# Editing a nanobody against a DUF4817 domain-containing protein

A surface that mixes exposed hydrocarbon with charge poses a chemical dilemma: covering its nonpolar parts can favor binding, but stripping water from its charges is costly unless they find new partners. This largely helical site, on a DUF4817 domain-containing protein from Streptomycetaceae, set leucines, isoleucine and alanines beside aspartates, lysines and arginines.

Target sequence: MNFTVIAHAVEVDHGIKRLSMRFIKKYAAPGRQRLSAELCDEISKEFDKLGLITLPRRLPTSENEYVFVIEKSSTLGQTVAIASTLAALDKLGQSPLPRLFDNYPEALGHLGS

Starting nanobody: QVQLVESGGGLVQTGDSLRLSCAASGRTDSLYAFGWFRQAPGKERELVAAINVLIDIAYYADFAKGRFTISRDNAKNMLYLRMSSLKPEDTAVYYCAAEGDAAYIDEPERYEYWGQGTQVTVSS

Modelled complex:
């Protein structure tokens, strides 16, 4: 899979781009292969190698869903990475911020899983 | 690419302390989460401790709390695990791991980069 085009598109859009999973799949596994949880995990790993992070953090398997692809080094990317750490710690019962996601269950799902 | 090299393992006695080191090299500027994992013979690899290097927040497995400390030296690209009050059940191969974001702290299959491991053996 080759995500160089996506990385360049994110760069020219000031470090963030909203993309469909269908569009992302085109560069990951063109042709007949379906989006599976395993393929989505591979896509996430390739984005990490290119210095990219996504929101939601676990890519959906539906081709009709949209995700944000964000430069990790940007202020927004670092903010998402920090928030994802706090969400993961909250899920594991070790958050330094008590009750962080009590009122924001949808955000927790997008940041931690 | 990123390369991770562990050192500091060895044979120690129950109650001893040991410091493991992990040298990171290559393109490390996009790596925000680092962890120590361990694997005993016949067991699954398990998280020991992890750290987010942007804000220096650490997570510890229950067995590690109060005995182990994860830390880093950002200037030297070094990750450390100081282990105290060691027990025979701490005997394992210890691995340094790195992942480009922090969302998967306790999921070893999600870490992108791994060291070769260093053996820690704790005798009774």
């Amino acid at each position: 899979m080759n995500f160089t085009v996506i990385a360049h598109a994110v760069e020219v859009d000031h470090g963030i781009k909203r993309l469909s999973m269908r569009f992302i799949k085109k560069y990951a596994a063109p042709g007949r292969q379906r989006l599976s949880a395993e393929l989505c995990d591979e896509i996430s790993k390739e984005f990490d190698k290119l210095g990219l992070i996504t929101l939601p953090r676990r890519l959906p398997t539906s081709e009709n869903e949209y995700v944000f692809v964000i430069e990790k080094s940007s202020t927004l990317g670092q903010t998402v990475a920090i928030a994802s750490t706090l969400a993961a710690l909250d899920k594991l019962g070790q958050s330094p911020l008590p009750r962080l996601f009590d009122n924001y269950p949808e955000a927790l799902g997008h940041l931690g899983s | 690419q990123v390369q991770l090299v562990e050192s500091g393992g060895g044979l120690v006695q129950t109650g001893d302390s040991l410091r493991l080191s992990c040298a990171a090299s290559g393109r490390t500027d996009s790596l925000y989460a680092f962890g120590w994992f361990r694997q005993a013979p016949g067991k699954e690899r398990e998280l020991v401790a992890a750290i987010n290097v942007l804000i220096d927040i650490a997570y510890y497995a229950d067995f590690a709390k109060g005995r182990f400390t994860i830390s880093r030296d950002n200037a030297k690209n070094m990750l450390y695990l100081r282990m105290s009050s060691l027990k025979p059940e701490d005997t394992a191969v210890y691995y340094c791991a790195a992942e480009g974001d922090a969302a998967y702290i306790d999921e070893p299959e999600r870490y992108e980069y791994w060291g070769q491991g260093t053996q820690v053996t704790v005798s009774s």

All structures and changes in binding were computed, and none was measured. Each candidate was made from, and compared with, the best design so far, called the incumbent. Numbering runs sequentially along each chain rather than following an antibody scheme.

## Asn52Asp

The binder's Asn52, in CDR2, lay against target Thr85 and hydrogen-bonded to it. With aspartate there, the candidate ranked worse and was dropped. No reliable binding arrangement emerged. Aspartate keeps the shape but replaces a hydrogen-bond donor with a charge, which was probably costly to bury.

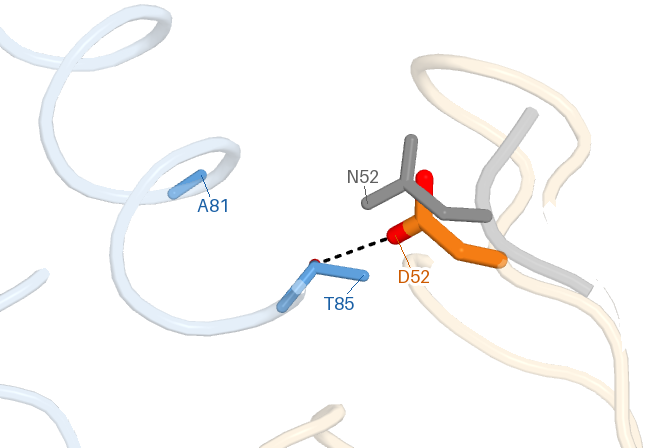
Asn52Asp near target Ala81 and Thr85, with the old side chain gray, the new one orange and target residues blue. In every panel, a dashed line is a polar contact in that particular model; a bond that most other predictions lack is treated as absent in the text.

## Tyr59Trp, Arg110Asn and Glu112Trp

Tyr59 in CDR2 rested on target Leu89, Leu92 and Gln94. In CDR3, Arg110 formed a salt bridge with target Asp41 but sat near the similarly charged Arg58, while Glu112 paired with target Lys49.

Together the edits ranked far better, giving a new incumbent. Trp59 kept the same partners, Asn110 only grazed Arg58, and Trp112 lay across target Ser44, Lys45 and Asp48. Elsewhere, binder Arg27 and Gly100 gained hydrogen bonds, while Asp101 lost its salt bridge to target Arg57. Reduced repulsion and broader packing may have outweighed the lost ion pairs, but no single edit could be credited.

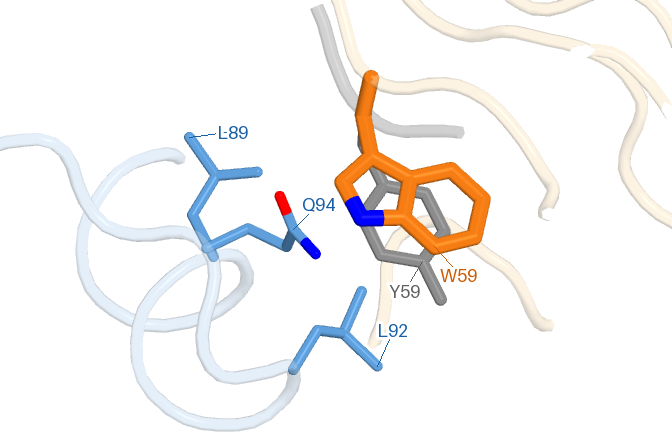
Tyr59Trp beside target Leu89, Leu92 and Gln94.

## Trp59Tyr

This edit restored tyrosine where Trp59 covered target Leu89, Leu92 and Gln94. The candidate ranked better and became the incumbent. Tyrosine touched the same residues, and binder Arg27 gained a salt bridge to target Asp48. The local contacts did not explain the preference, but the earlier gain evidently came from the edits at 110 and 112, singly or jointly.

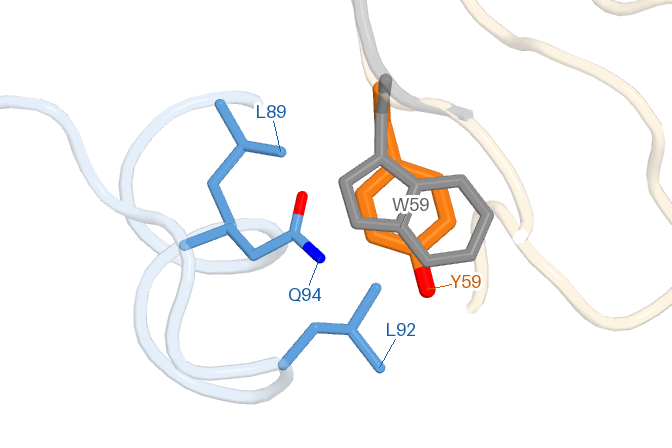
Trp59Tyr with target Leu89, Leu92 and Gln94.

## Tyr59Gln

Glutamine next replaced the ring over target Leu89, Leu92 and Gln94. It ranked far worse, so Tyr59 stayed. The binder could not be placed with confidence, plausibly because a flexible amide covers leucines less well than either aromatic side chain.

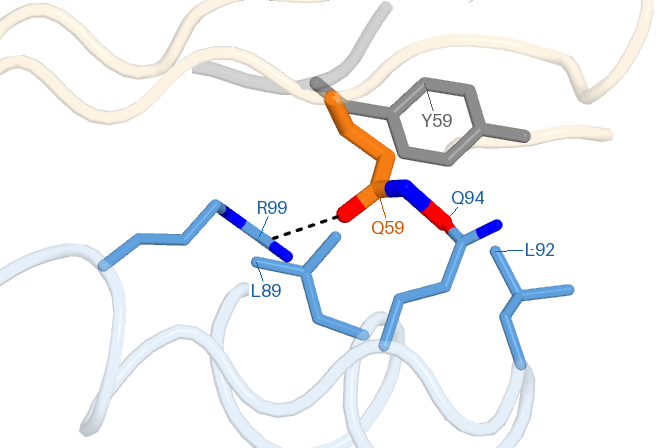
Tyr59Gln near target Leu89, Leu92, Gln94 and Arg99.

## Trp112Asp

Trp112, lying along target Ser44, Lys45 and Asp48, became aspartate. A far worse ranking ruled this candidate out, and its placement was uncertain. The edit removed a broad ring and put negative charge near Asp48, and either change could have hurt.

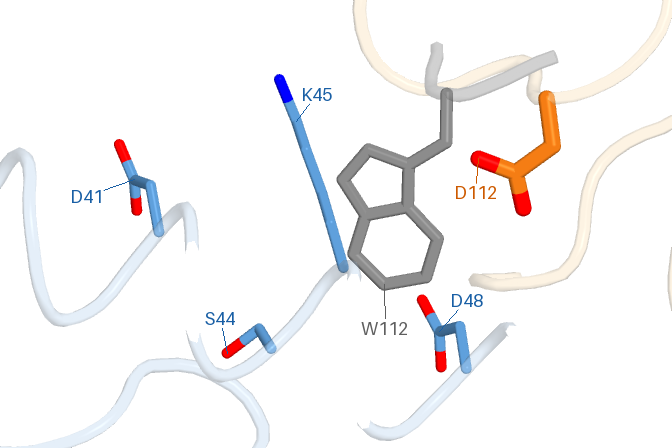
Trp112Asp among target Asp41, Ser44, Lys45 and Asp48.

## Arg27Met, Ser30Asp and Tyr113Ser

In CDR1, Arg27 paired with target Asp48 and hydrogen-bonded to the backbone there and at Lys49, while Ser30 touched target Lys72 and bonded to it through its own backbone. Tyr113 in CDR3 leaned on Asp48 and hydrogen-bonded to it.

The combination ranked far worse and was discarded, with no dependable complex modelled. Depriving Asp48 of polar partners was a plausible cause, though the edits could not be separated.

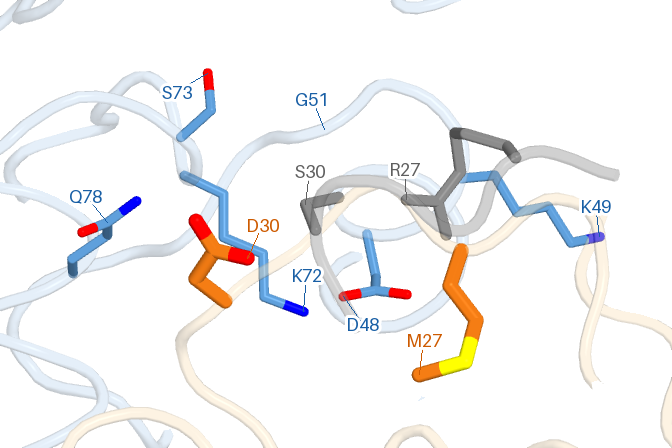
Arg27Met and Ser30Asp, overlaid on the earlier design's pose, near target Asp48, Lys49 and Lys72.

## Ala103Val

Ala103 in CDR3 touched target Gly112. Valine ranked about the same, and the incumbent kept alanine. The contact persisted, suggesting room for a little more bulk but no reward for it.

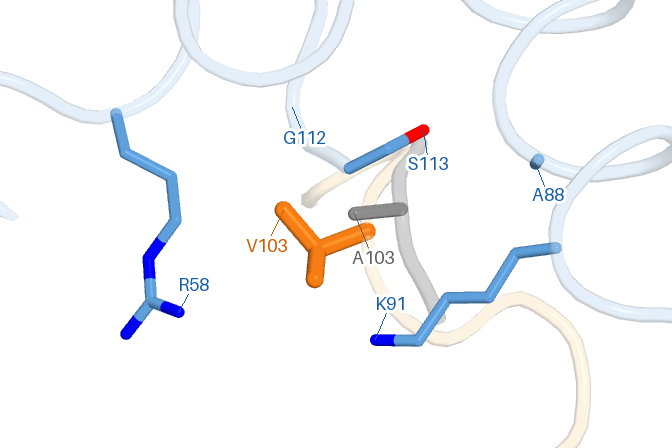
Ala103Val near target Lys91, Gly112 and Ser113.

## Leu54Thr, Tyr59Asn and Ala102Asn

Leu54 in CDR2 sat against target Gln78 and Ile82, Tyr59 covered Leu89, Leu92 and Gln94, and Ala102 in CDR3 met target Ser84. This candidate ranked far worse and was set aside. No convincing docking resulted. Each edit added polarity, so weaker nonpolar packing was a likely shared cause.

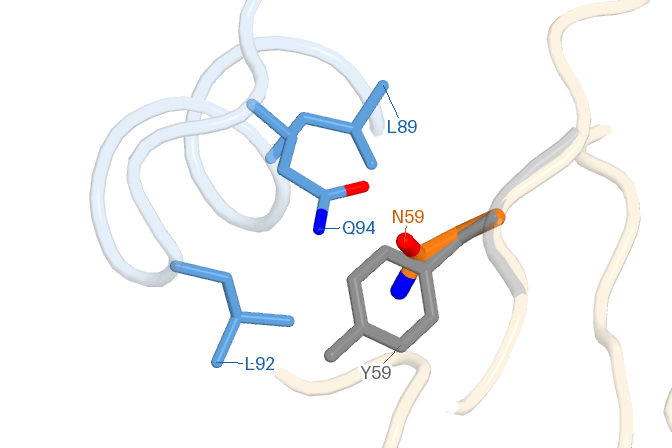
Tyr59Asn, overlaid on the earlier design's pose, beside target Leu89, Leu92 and Gln94.

## Gly100Glu, Ile105Leu and Trp112Asp

Within CDR3, Gly100's backbone hydrogen-bonded to target Arg57, Ile105 contacted target Ala88 and Leu92, and Trp112 covered Ser44, Lys45 and Asp48. The incumbent stayed, as these edits ranked far worse. The complex was poorly defined. Because Trp112Asp alone had already ranked far worse, little could be learned about its companions.

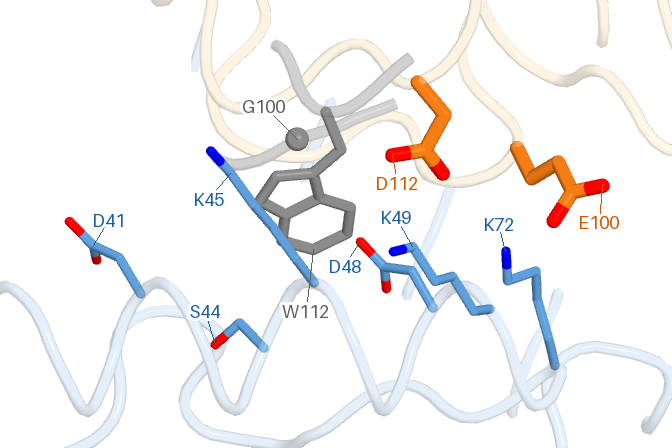
Trp112Asp and Gly100Glu near target Asp41, Lys45, Asp48 and Lys72.

## Ser30Gln

Ser30 rested against target Lys72 and made a backbone hydrogen bond to it. Glutamine ranked better and was carried into a new incumbent. The hydrogen bond survived, the packing did not, and no new partner appeared, leaving the gain unexplained.

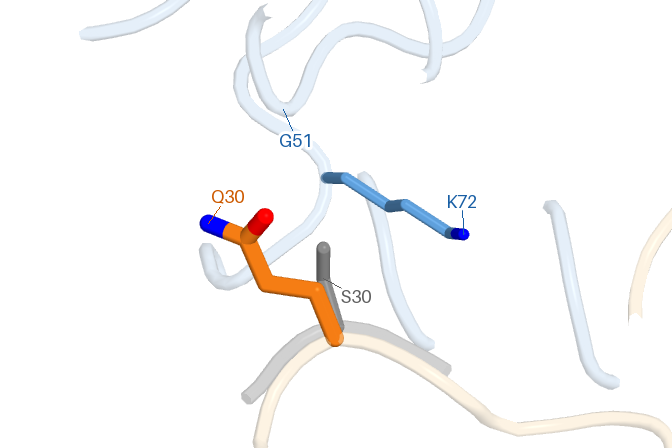
Ser30Gln beside target Gly51 and Lys72.

## Leu54Asn

Asparagine replaced Leu54 against target Gln78 and Ile82. The result ranked far worse and was rejected. Its binding arrangement was unresolved; an amide of roughly leucine's size probably made a poor neighbor for Ile82's hydrocarbon.

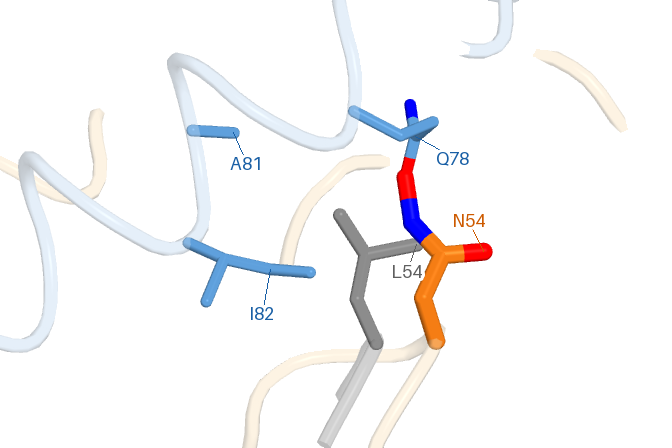
Leu54Asn near target Gln78, Ala81 and Ile82.

## Gly100Leu, Ala103Tyr and Tyr104Thr

In the incumbent's CDR3, Gly100 bonded to target Arg57, Ala103 touched target Gly112 and shared a backbone hydrogen bond with it, and Tyr104 lay against target Lys91.

Ranking far worse, this candidate went no further. Leu100 merely brushed Arg57 and Ala88, Tyr103 turned to contact and hydrogen-bond with target Arg58, and Thr104 still reached Lys91. Binder Ile57 and Tyr113 lost packing against target Leu89 and Asp48, respectively. Added bulk may have displaced the loop, sacrificing its backbone bonds.

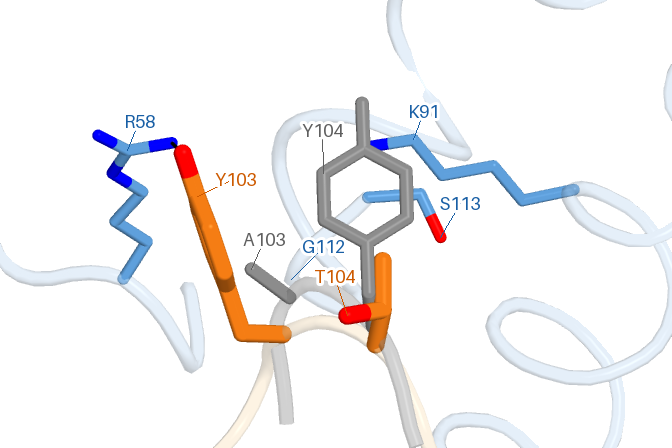
Ala103Tyr and Tyr104Thr near target Arg58, Lys91 and Gly112.

## Tyr32Ser, Gly100Ala and Tyr113Phe

Tyr32 in CDR1 nestled among target Lys72, Gln78 and Ala81, hydrogen-bonding to Lys72's backbone. Gly100 bonded to target Arg57, and Tyr113 to target Asp48. These edits ranked far worse and were not kept. No trustworthy placement was found. Losing Tyr32's ring, Gly100's flexibility or Tyr113's hydroxyl could each have contributed.

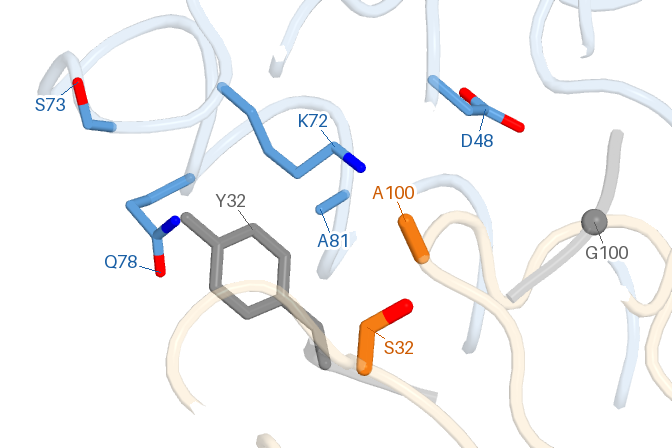
Tyr32Ser and Gly100Ala near target Asp48, Lys72, Gln78 and Ala81.

## Tyr113Asn

Here Tyr113 alone changed, from its place touching and hydrogen-bonding to target Asp48. Asparagine ranked far worse, so tyrosine remained. Asn113 made no lasting target contact, and binder Arg27 lost its hold on Asp48 and Lys49. Tyrosine's reach may have supported this whole cluster.

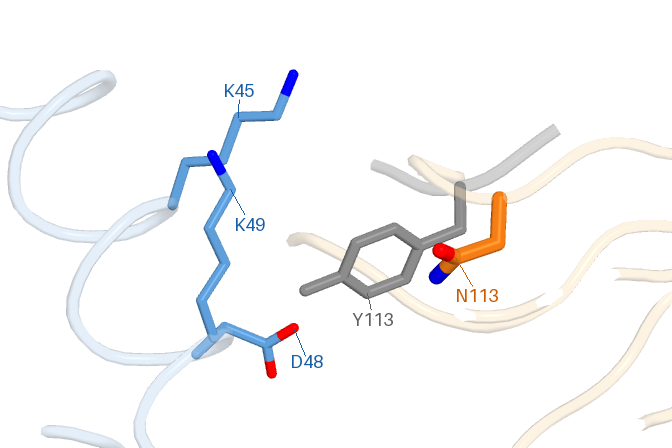
Tyr113Asn near target Lys45, Asp48 and Lys49.

## Leu54Ile

Leu54, against target Gln78 and Ile82, was exchanged for its isomer. The candidate ranked far worse, leaving the incumbent unchanged. Isoleucine touched the same residues, so the contacts offered no explanation. Taken with the asparagine result, this suggested that leucine's shape mattered as well as its hydrophobicity.

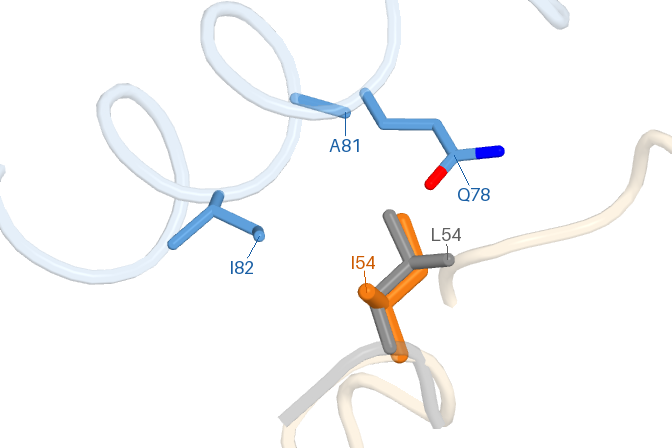
Leu54Ile beside target Gln78, Ala81 and Ile82.

## Tyr113Thr

Threonine took the place of Tyr113, which touched and bonded to target Asp48. It ranked far worse and was not adopted. Thr113 found no consistent partner, and binder Arg27 again released Asp48 and Lys49. Binder Asp101 and Ala102 regained contacts with target Arg57 and Thr85, respectively, without compensating. A hydroxyl on so short a side chain apparently could not reach Asp48.

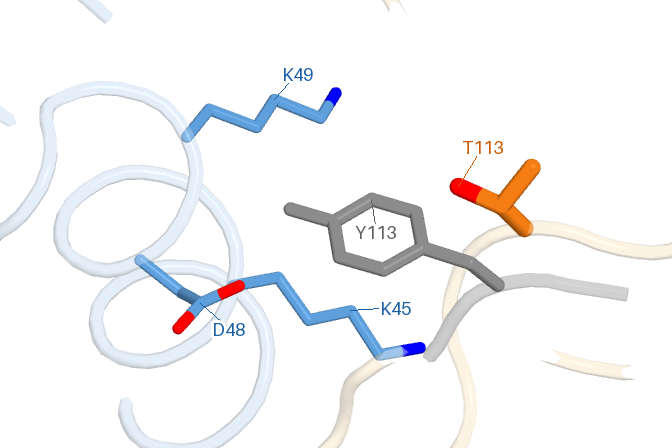
Tyr113Thr near target Lys45, Asp48 and Lys49.

## The final design

The best design carried Ser30Gln, Arg110Asn and Glu112Trp. It ranked far better than the start and had a confidently predicted interface.

Final sequence: QVQLVESGGGLVQTGDSLRLSCAASGRTDQLYAFGWFRQAPGKERELVAAINVLIDIAYYADFAKGRFTISRDNAKNMLYLRMSSLKPEDTAVYYCAAEGDAAYIDEPENYWYWGQGTQVTVSS

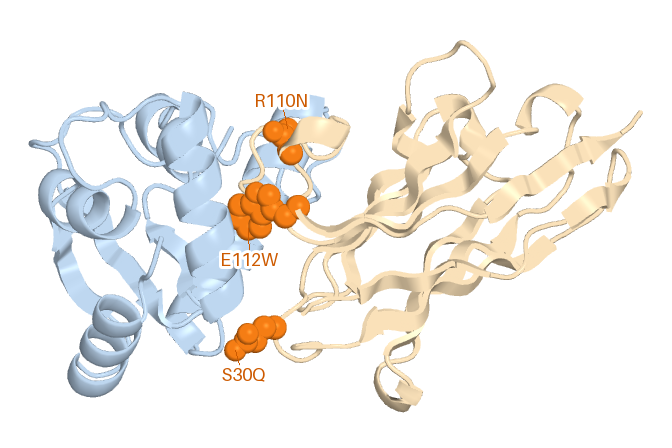
The final complex, with the target pale blue, the binder pale orange and side chains differing from the start as orange spheres.

## What this target wants from a binder

Along the target's nonpolar stretch, the predictions favored binder Leu54 against Ile82, neutral Asn52 at Thr85, and an aromatic at 59, preferably tyrosine, over Leu89 and Leu92. Around target Asp48, they favored Trp112's broad ring and Tyr113's long reach, with Arg27 supplying a countercharge. Glutamine was preferred to serine at binder position 30, for unclear reasons.

Binder Arg27, Tyr32, Gly100, Ile105 and Asn110 were never edited in isolation, so their individual importance remained uncertain. The cautious choice was to keep them, particularly Tyr32's ring near target Lys72 and the small Gly100 beside target Arg57.

The predictions argued against aspartate at 52 or 112, short polar side chains at 113, amides at 54 or 59, and even the seemingly conservative isoleucine at 54.